The target was a thioesterase superfamily protein from Sphingobacteriaceae: MNIDSYHYKTNIPIRFGDLNAFGVVNNDVFLTYFEMAHSGYWRQIVNWKSVSKGIIIQNAEINYKKPVRFNDELFAYVKISNLRNCSFEVDYILTILHAGEEDVCTTGKTVCVFFNYNTNKPERIPAIERQKMIDFEALVY

The starting binder was a nanobody of 115 residues: EVQLVESGGGLVQTGDSLRLSCAASGSVIGSNTNAWFRQAPGKQRELVARVERSDSIEYADFAKVRFTISRDTAKQTVYLQMSSLRPEDTAVYYCAVIGLNTPYWGQGTQVTVSS

The two are predicted to dock like this:
Amino acid sequence: MNIDSYHYKTNIPIRFGDLNAFGVVNNDVFLTYFEMAHSGYWRQIVNWKSVSKGIIIQNAEINYKKPVRFNDELFAYVKISNLRNCSFEVDYILTILHAGEEDVCTTGKTVCVFFNYNTNKPERIPAIERQKMIDFEALVY
Amino acid sequence: EVQLVESGGGLVQTGDSLRLSCAASGSVIGSNTNAWFRQAPGKQRELVARVERSDSIEYADFAKVRFTISRDTAKQTVYLQMSSLRPEDTAVYYCAVIGLNTPYWGQGTQVTVSS
Repeated sequence: MNIDSYHYKTNIPIRFGDLNAFGVVNNDVFLTYFEMAHSGYWRQIVNWKSVSKGIIIQNAEINYKKPVRFNDELFAYVKISNLRNCSFEVDYILTILHAGEEDVCTTGKTVCVFFNYNTNKPERIPAIERQKMIDFEALVY
Repeated sequence: EVQLVESGGGLVQTGDSLRLSCAASGSVIGSNTNAWFRQAPGKQRELVARVERSDSIEYADFAKVRFTISRDTAKQTVYLQMSSLRPEDTAVYYCAVIGLNTPYWGQGTQVTVSS
């Protein structure tokens, strides 16, 4: 994983309800963290506002490297790694900031499909929003 | 706020070379992804080349053989050396600095390649 190729970073708020009895974030919560981070990307970089169309996750991979605890300062890096007509892949690196150094604690990937909730069908990513992703990621196309 | 100023564009003939420069007003070259994009009339803006903080470089297919991206962190300048220019290279060329969460764009420099 090359964190230097990531251009989007956001803080992830750890919630008390995310923890198990040992004070460690439950594994299933990390998909929620991915969705929080990608939602931030989608709003801030793409400026998406529709409620009738959006993104559906088709597949997810999560690699747990280090436990995360309530007092950890957690960040997420988000990258669009494979942009197709109706779908794209999103890569994630989560880090914990400790003593001024960021340590990778989780990595992952989602396969996302642009979807019309009124027709229940995938759709082409609109040209303007697609261009915003290409520009921000500096994608070779 | 960072400002990017492109220079080196102009009217040239098929087969000519040009060197584009992009000077940054702040310390942003080398510490971010630096890129060149181009936009021909009636077309969407497309990546020409990028160099990441790691010095990893990627080129669009049309640029791989004929164009070279480089940067000078001491001068805070990124370059695009273009050779064997063709009429289809006619476009406005934009410098970009892609920082965390915030991209910066230059105003562009026109390159026109005549037959």

Residues are numbered sequentially along each chain, not by an antibody scheme. All structures and binding outcomes described here were computed, and none was measured.

The site brought together two stretches of the target. Near its N terminus, Asp4, Ser5, His7, Tyr8 and Lys9 met the binder's three complementarity-determining regions (CDRs). Near its C terminus, helix residues Gln131, Asp135 and Phe136 and loop residues Ala138 to Val140 met the binder's framework and parts of CDR2 and CDR3. Each variant was built on and compared with the template, meaning the best design up to that point, which at first was the starting nanobody.

## Variant 1: p.Arg53Met

The replacement p.Arg53Met was predicted to come out far behind the template. In CDR2, Arg53 had rested against target Asp4 and formed a salt bridge with it. With methionine, no reliable binding pose emerged. Methionine is long and flexible but uncharged, so the lost charge pairing was a likely cause.

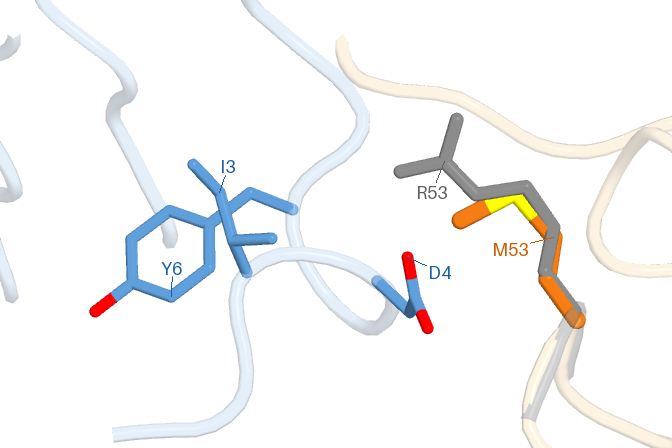
The p.Arg53Met variant laid onto the template's pose, with the old side chain in gray, the new one in orange, and target Ile3, Asp4 and Tyr6 in blue. Dashes in these pictures mark polar contacts in a single prediction; only those that persist from model to model count as bonds in the text.

## Variant 2: p.Tyr59Pro

The p.Tyr59Pro variant was predicted to bind far worse. Tyr59 of CDR2 had only grazed target Val140, yet the proline variant could not be placed with confidence. So slight a contact did not explain the loss. Proline restricts the backbone and lacks an amide hydrogen, and it may have disturbed the nanobody's own structure.

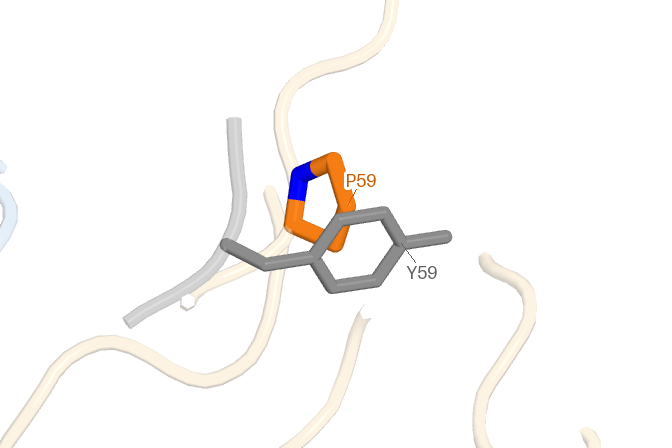
Close-up of p.Tyr59Pro, with no target residue near enough to be drawn.

## Variant 3: p.Leu100Phe

Introducing p.Leu100Phe sharply lowered predicted binding. Leu100 of CDR3 had lain against target His7 and Lys9, whereas phenylalanine left the binder without a dependable pose. Both side chains are hydrophobic, which suggested that the larger, rigid ring fitted this space poorly.

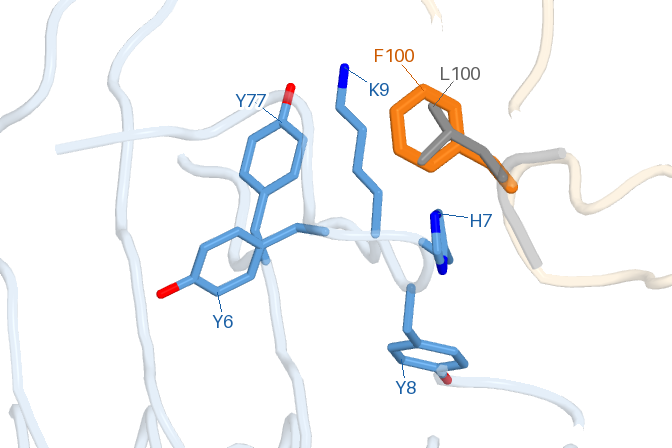
Close-up of p.Leu100Phe with target Tyr6, His7, Tyr8, Lys9 and Tyr77.

## Variant 4: p.Ser54Arg and p.Glu58Val

The variant combining p.Ser54Arg and p.Glu58Val, both in CDR2, behaved in the model as an improved binder. Ser54 had scarcely reached target Asn2 and Asp4, but Arg54 lay against Asp4 and formed a salt bridge, joining binder Arg53 at that carboxylate. Glu58 had packed against target Val140, which Val58 only brushed, and framework Leu47 also lost its packing there.

The new charge pair was a plausible source of the gain, although neither replacement was tested alone. Both were carried forward in the new template.

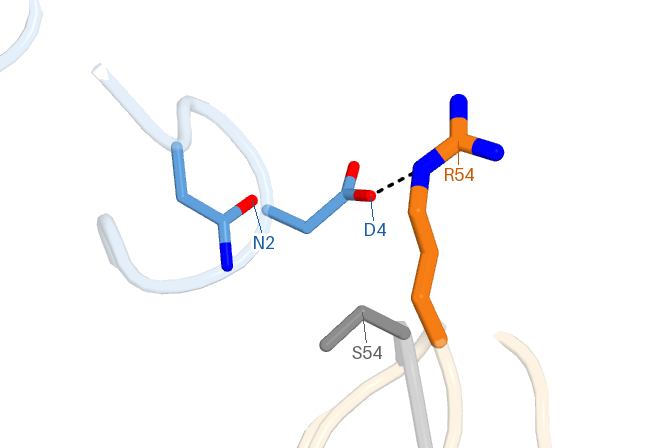
Close-up of p.Ser54Arg with target Asn2 and Asp4.

## Variant 5: p.Gly99Tyr

The computation placed p.Gly99Tyr far below the template. Gly99 of CDR3 had made only glancing contact with target His7 and Phe136, and tyrosine yielded no trustworthy complex. Glycine permits backbone angles that other residues resist, so the loop may have needed that freedom, or may have lacked room for a ring.

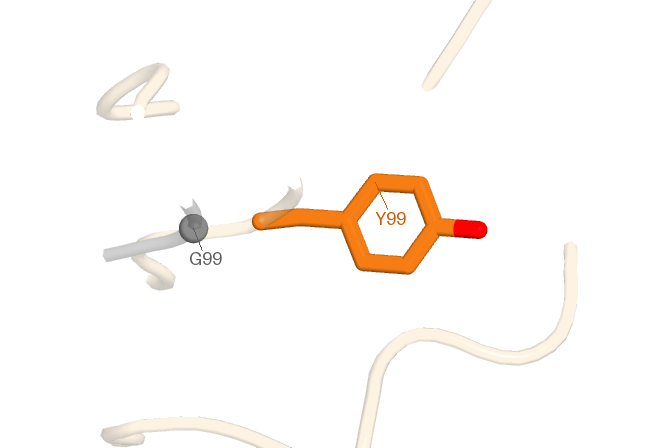
The p.Gly99Tyr variant laid onto the template's pose, with no target residue near enough to be drawn.

## Variant 6: p.Glu52Tyr

The replacement p.Glu52Tyr seemed to diminish predicted affinity. Glu52 of CDR2 had packed against target Ser5, and tyrosine did the same, so the contacts did not account for the decline. Either the added bulk or the missing negative charge could have contributed.

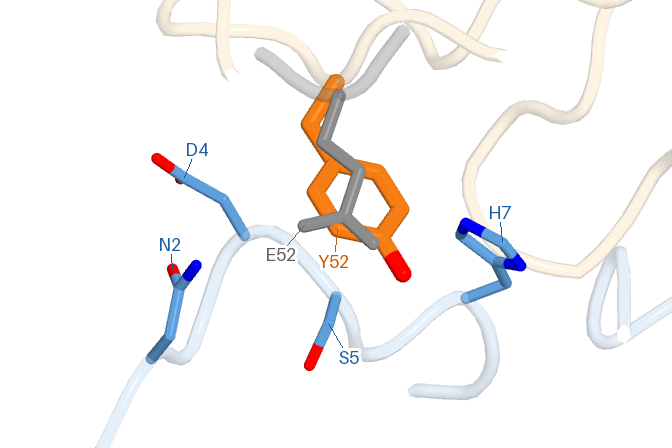
Close-up of p.Glu52Tyr with target Asn2, Asp4, Ser5 and His7.

## Variant 7: p.Arg50Met

If tested, p.Arg50Met would be expected to fall far behind the template. Arg50 of CDR2 had lain against target Ala138 and hydrogen-bonded to its backbone. With methionine, the binder's position became uncertain. Methionine can mimic the hydrocarbon stem of arginine but cannot donate a side-chain hydrogen bond, which pointed to a need for the polar tip.

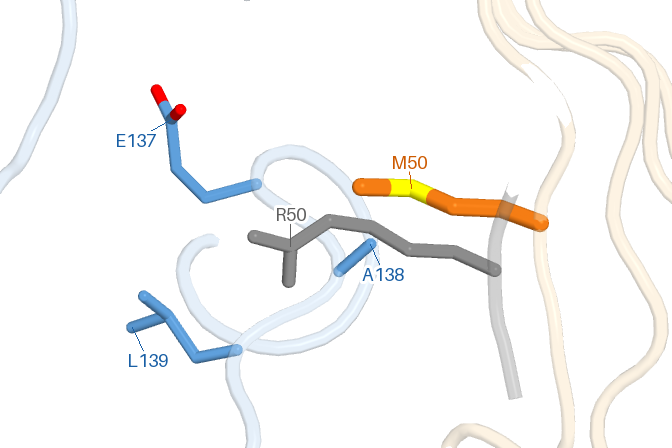
Close-up of p.Arg50Met with target Glu137, Ala138 and Leu139.

## Variant 8: p.Glu52Gln

The p.Glu52Gln variant probably bound worse, according to the model. Glutamine preserved the packing against target Ser5, so again the contacts offered no explanation. Because glutamine is nearly the size of glutamate, bulk was an unlikely cause here. The feature it shared with tyrosine was the loss of charge, although no salt bridge linked Glu52 to the target.

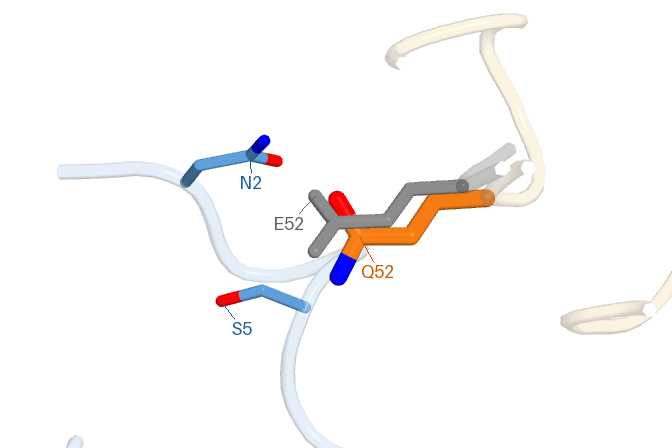
Close-up of p.Glu52Gln with target Asn2 and Ser5.

## Variant 9: p.Val58Ala

Introducing p.Val58Ala left predicted binding essentially intact. Alanine, like valine, only skimmed target Val140, while framework Leu47 regained its packing against that residue. This CDR2 position appeared to accept either small nonpolar side chain. With no clear gain, the template kept Val58.

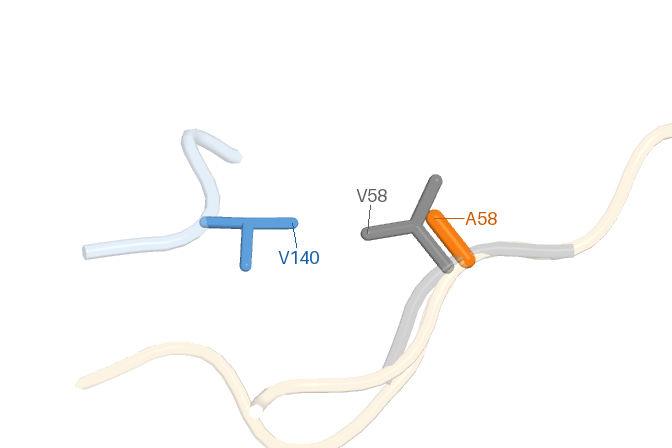
Close-up of p.Val58Ala with target Val140.

## Variant 10: p.Arg50Gln and p.Arg53Asn

The variant carrying p.Arg50Gln and p.Arg53Asn was modelled as a severely compromised binder. In the template, Arg50 had bonded to the backbone of target Ala138 and Arg53 had paired with target Asp4. The two amides gave no credible pose. They can donate hydrogen bonds but are shorter than arginine and neutral, so polarity alone was apparently insufficient at one or both positions.

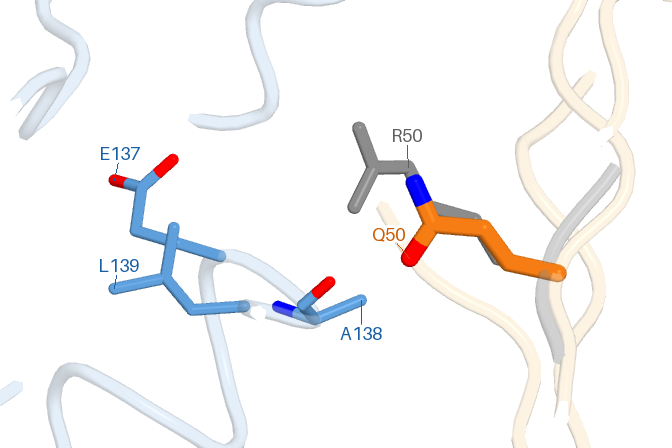
The p.Arg50Gln replacement, with the variant laid onto the template's pose, beside target Glu137, Ala138 and Leu139.

## Variant 11: p.Pro103Gln

The prediction put p.Pro103Gln far above the template. Pro103 of CDR3 had packed against target Phe136, whereas glutamine only lightly touched Asp135 and Phe136. Elsewhere, binder Leu47 settled against target Val140 and binder Leu100 reached target Tyr77, while binder Glu52 lost its packing on target Ser5.

The glutamine's own contacts did not explain so large a gain. Removing proline's backbone constraint may have let CDR3 and the surrounding surface sit more favorably. This variant became the template.

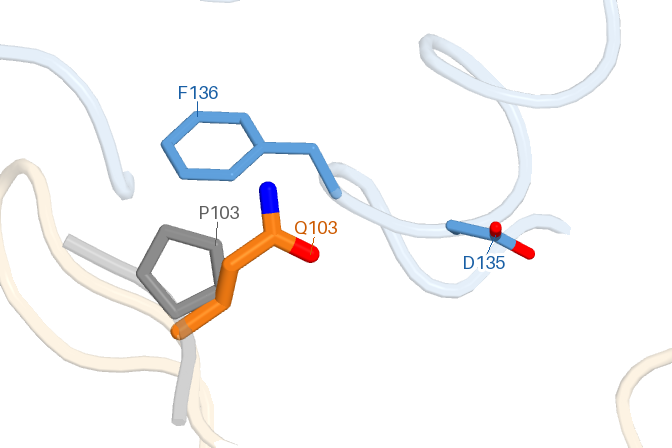
Close-up of p.Pro103Gln with target Asp135 and Phe136.

## Variant 12: p.Arg50Ser and p.Arg53Ser

Together, p.Arg50Ser and p.Arg53Ser appeared to diminish computed affinity greatly. The arginines had engaged target Ala138 and Asp4, respectively, and without them no convincing arrangement was found. Serine presumably lacked the reach and charge to stand in for them. The two effects could not be separated, but the result agreed with the earlier single replacements.

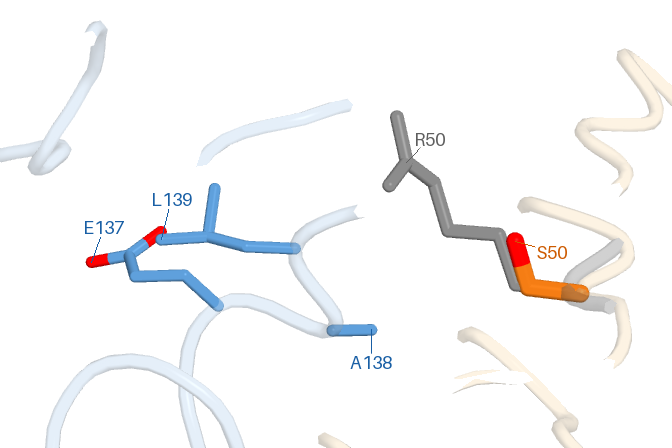
The p.Arg50Ser replacement, with the variant laid onto the template's pose, beside target Glu137, Ala138 and Leu139.

## Variant 13: p.Leu100Gln

The replacement p.Leu100Gln was expected to come out about level with the template. Leu100 had packed against target His7, Lys9 and Tyr77, and glutamine retained only the Lys9 contact. Set beside the phenylalanine result, obtained on an earlier template, this suggested that size and flexibility mattered more here than hydrophobicity. The template kept Leu100.

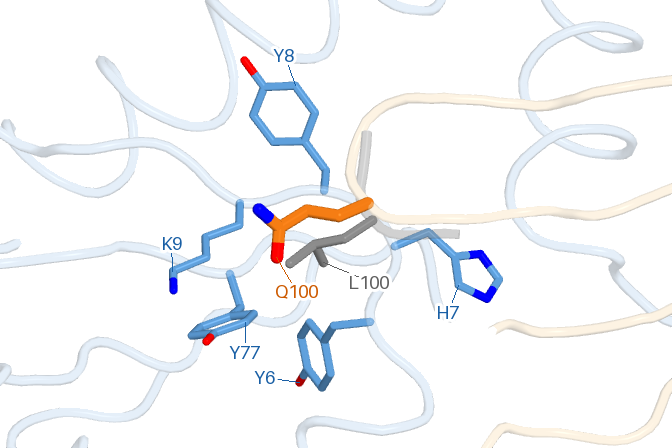
Close-up of p.Leu100Gln with target Tyr6, His7, Tyr8, Lys9 and Tyr77.

## Variant 14: p.Thr102Trp

The p.Thr102Trp variant was predicted to bind better. At this CDR3 position, threonine and tryptophan alike made only marginal contact with target Phe136, although binder Glu52 recovered its packing against target Ser5. Direct contact by the ring did not explain the gain, which may have come from an effect on the loop's shape. Trp102 was carried into the template.

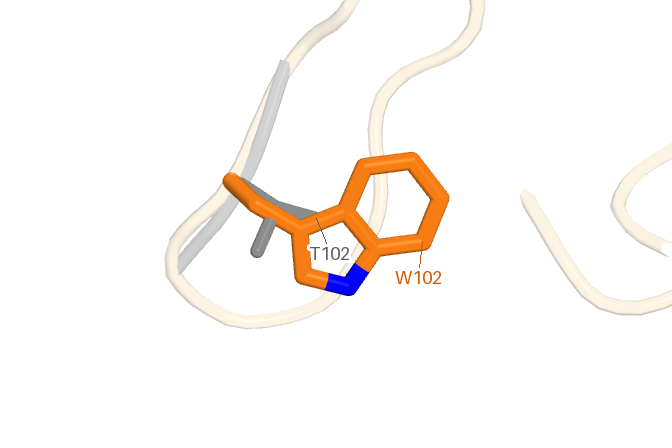
Close-up of p.Thr102Trp, with no target residue near enough to be drawn.

## Variant 15: p.Glu52Met and p.Trp102Ile

Introducing p.Glu52Met with p.Trp102Ile lowered modelled binding. Met52 still lay against target Ser5 and Ile102 still grazed target Phe136, but binder Leu100 lost packing against target Tyr8. The variant removed both the charge at position 52 and the ring at position 102, and either could have been responsible. Neither replacement was kept.

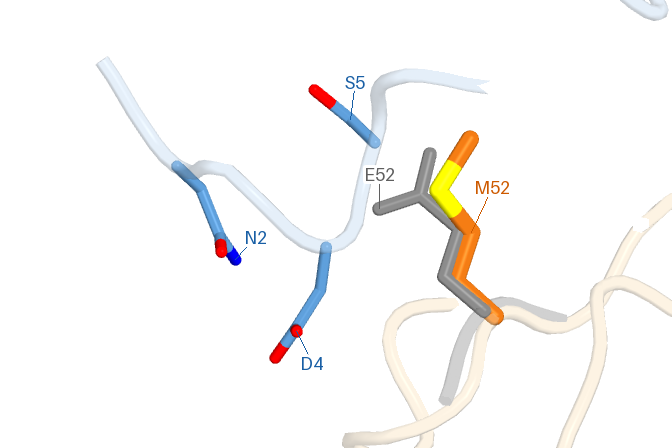
Close-up of p.Glu52Met with target Asn2, Asp4 and Ser5.

## Variant 16: p.Arg53Ile

The replacement p.Arg53Ile seemed to reduce predicted affinity. Isoleucine still packed against target Asp4 but could not form the salt bridge. Packing was also lost between binder Glu52 and target Ser5, binder Arg54 and target Asp4, and binder Ile98 and target Phe136. The decline was milder than with methionine, perhaps because Arg54 now supplied a nearby positive charge, though the templates differed in other ways too. Arg53 was retained.

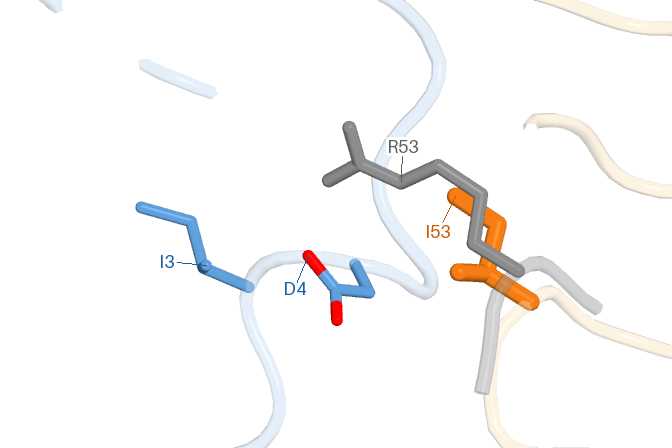
Close-up of p.Arg53Ile with target Ile3 and Asp4.

## The resulting design

The best design overall was variant 14: EVQLVESGGGLVQTGDSLRLSCAASGSVIGSNTNAWFRQAPGKQRELVARVERRDSIVYADFAKVRFTISRDTAKQTVYLQMSSLRPEDTAVYYCAVIGLNWQYWGQGTQVTVSS

It carried p.Ser54Arg, p.Glu58Val, p.Thr102Trp and p.Pro103Gln. It was predicted to bind far better than the starting nanobody, and its interface was modelled with confidence.

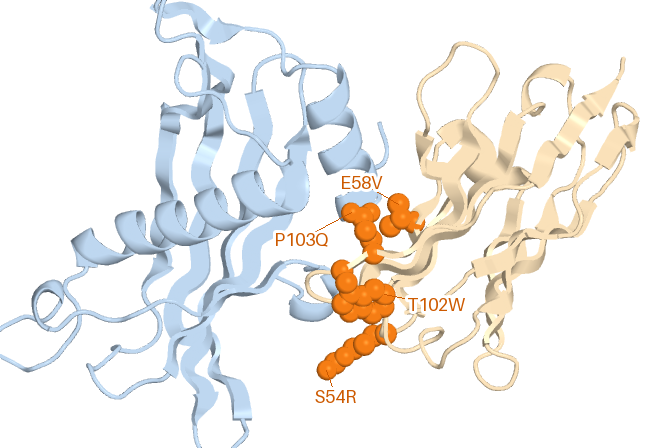
The whole final complex, with the target in pale blue, the binder in pale orange, and side chains that differ from the start as orange spheres.

The predictions favored long, positively charged side chains at three CDR2 positions: Arg53 and Arg54 to pair with target Asp4, and Arg50 to bond to the backbone of target Ala138. They preferred glutamate at binder position 52 and accepted valine or alanine at 58. In CDR3 they favored glycine at 99, a medium-sized leucine or glutamine at 100, tryptophan at 102, and glutamine over proline at 103, beside target Phe136. The last two preferences may have acted through loop shape.

The rest of the modelled interface rested on binder residues that were never varied. Thr33 hydrogen-bonded to target His7, Asn101 bonded to the target backbone at His7 and Lys9, and Ile98 packed against target His7 and Phe136. In the framework, Arg45 engaged target Gln131 and formed a salt bridge with Asp135, while the hydrophobic Phe37, Leu47 and Trp105 covered the target's C-terminal helix and loop.

The changes to avoid in the binder, according to the predictions, were neutral replacements for Arg50, Glu52 or Arg53, aromatic rings at positions 99 and 100, and proline at position 59.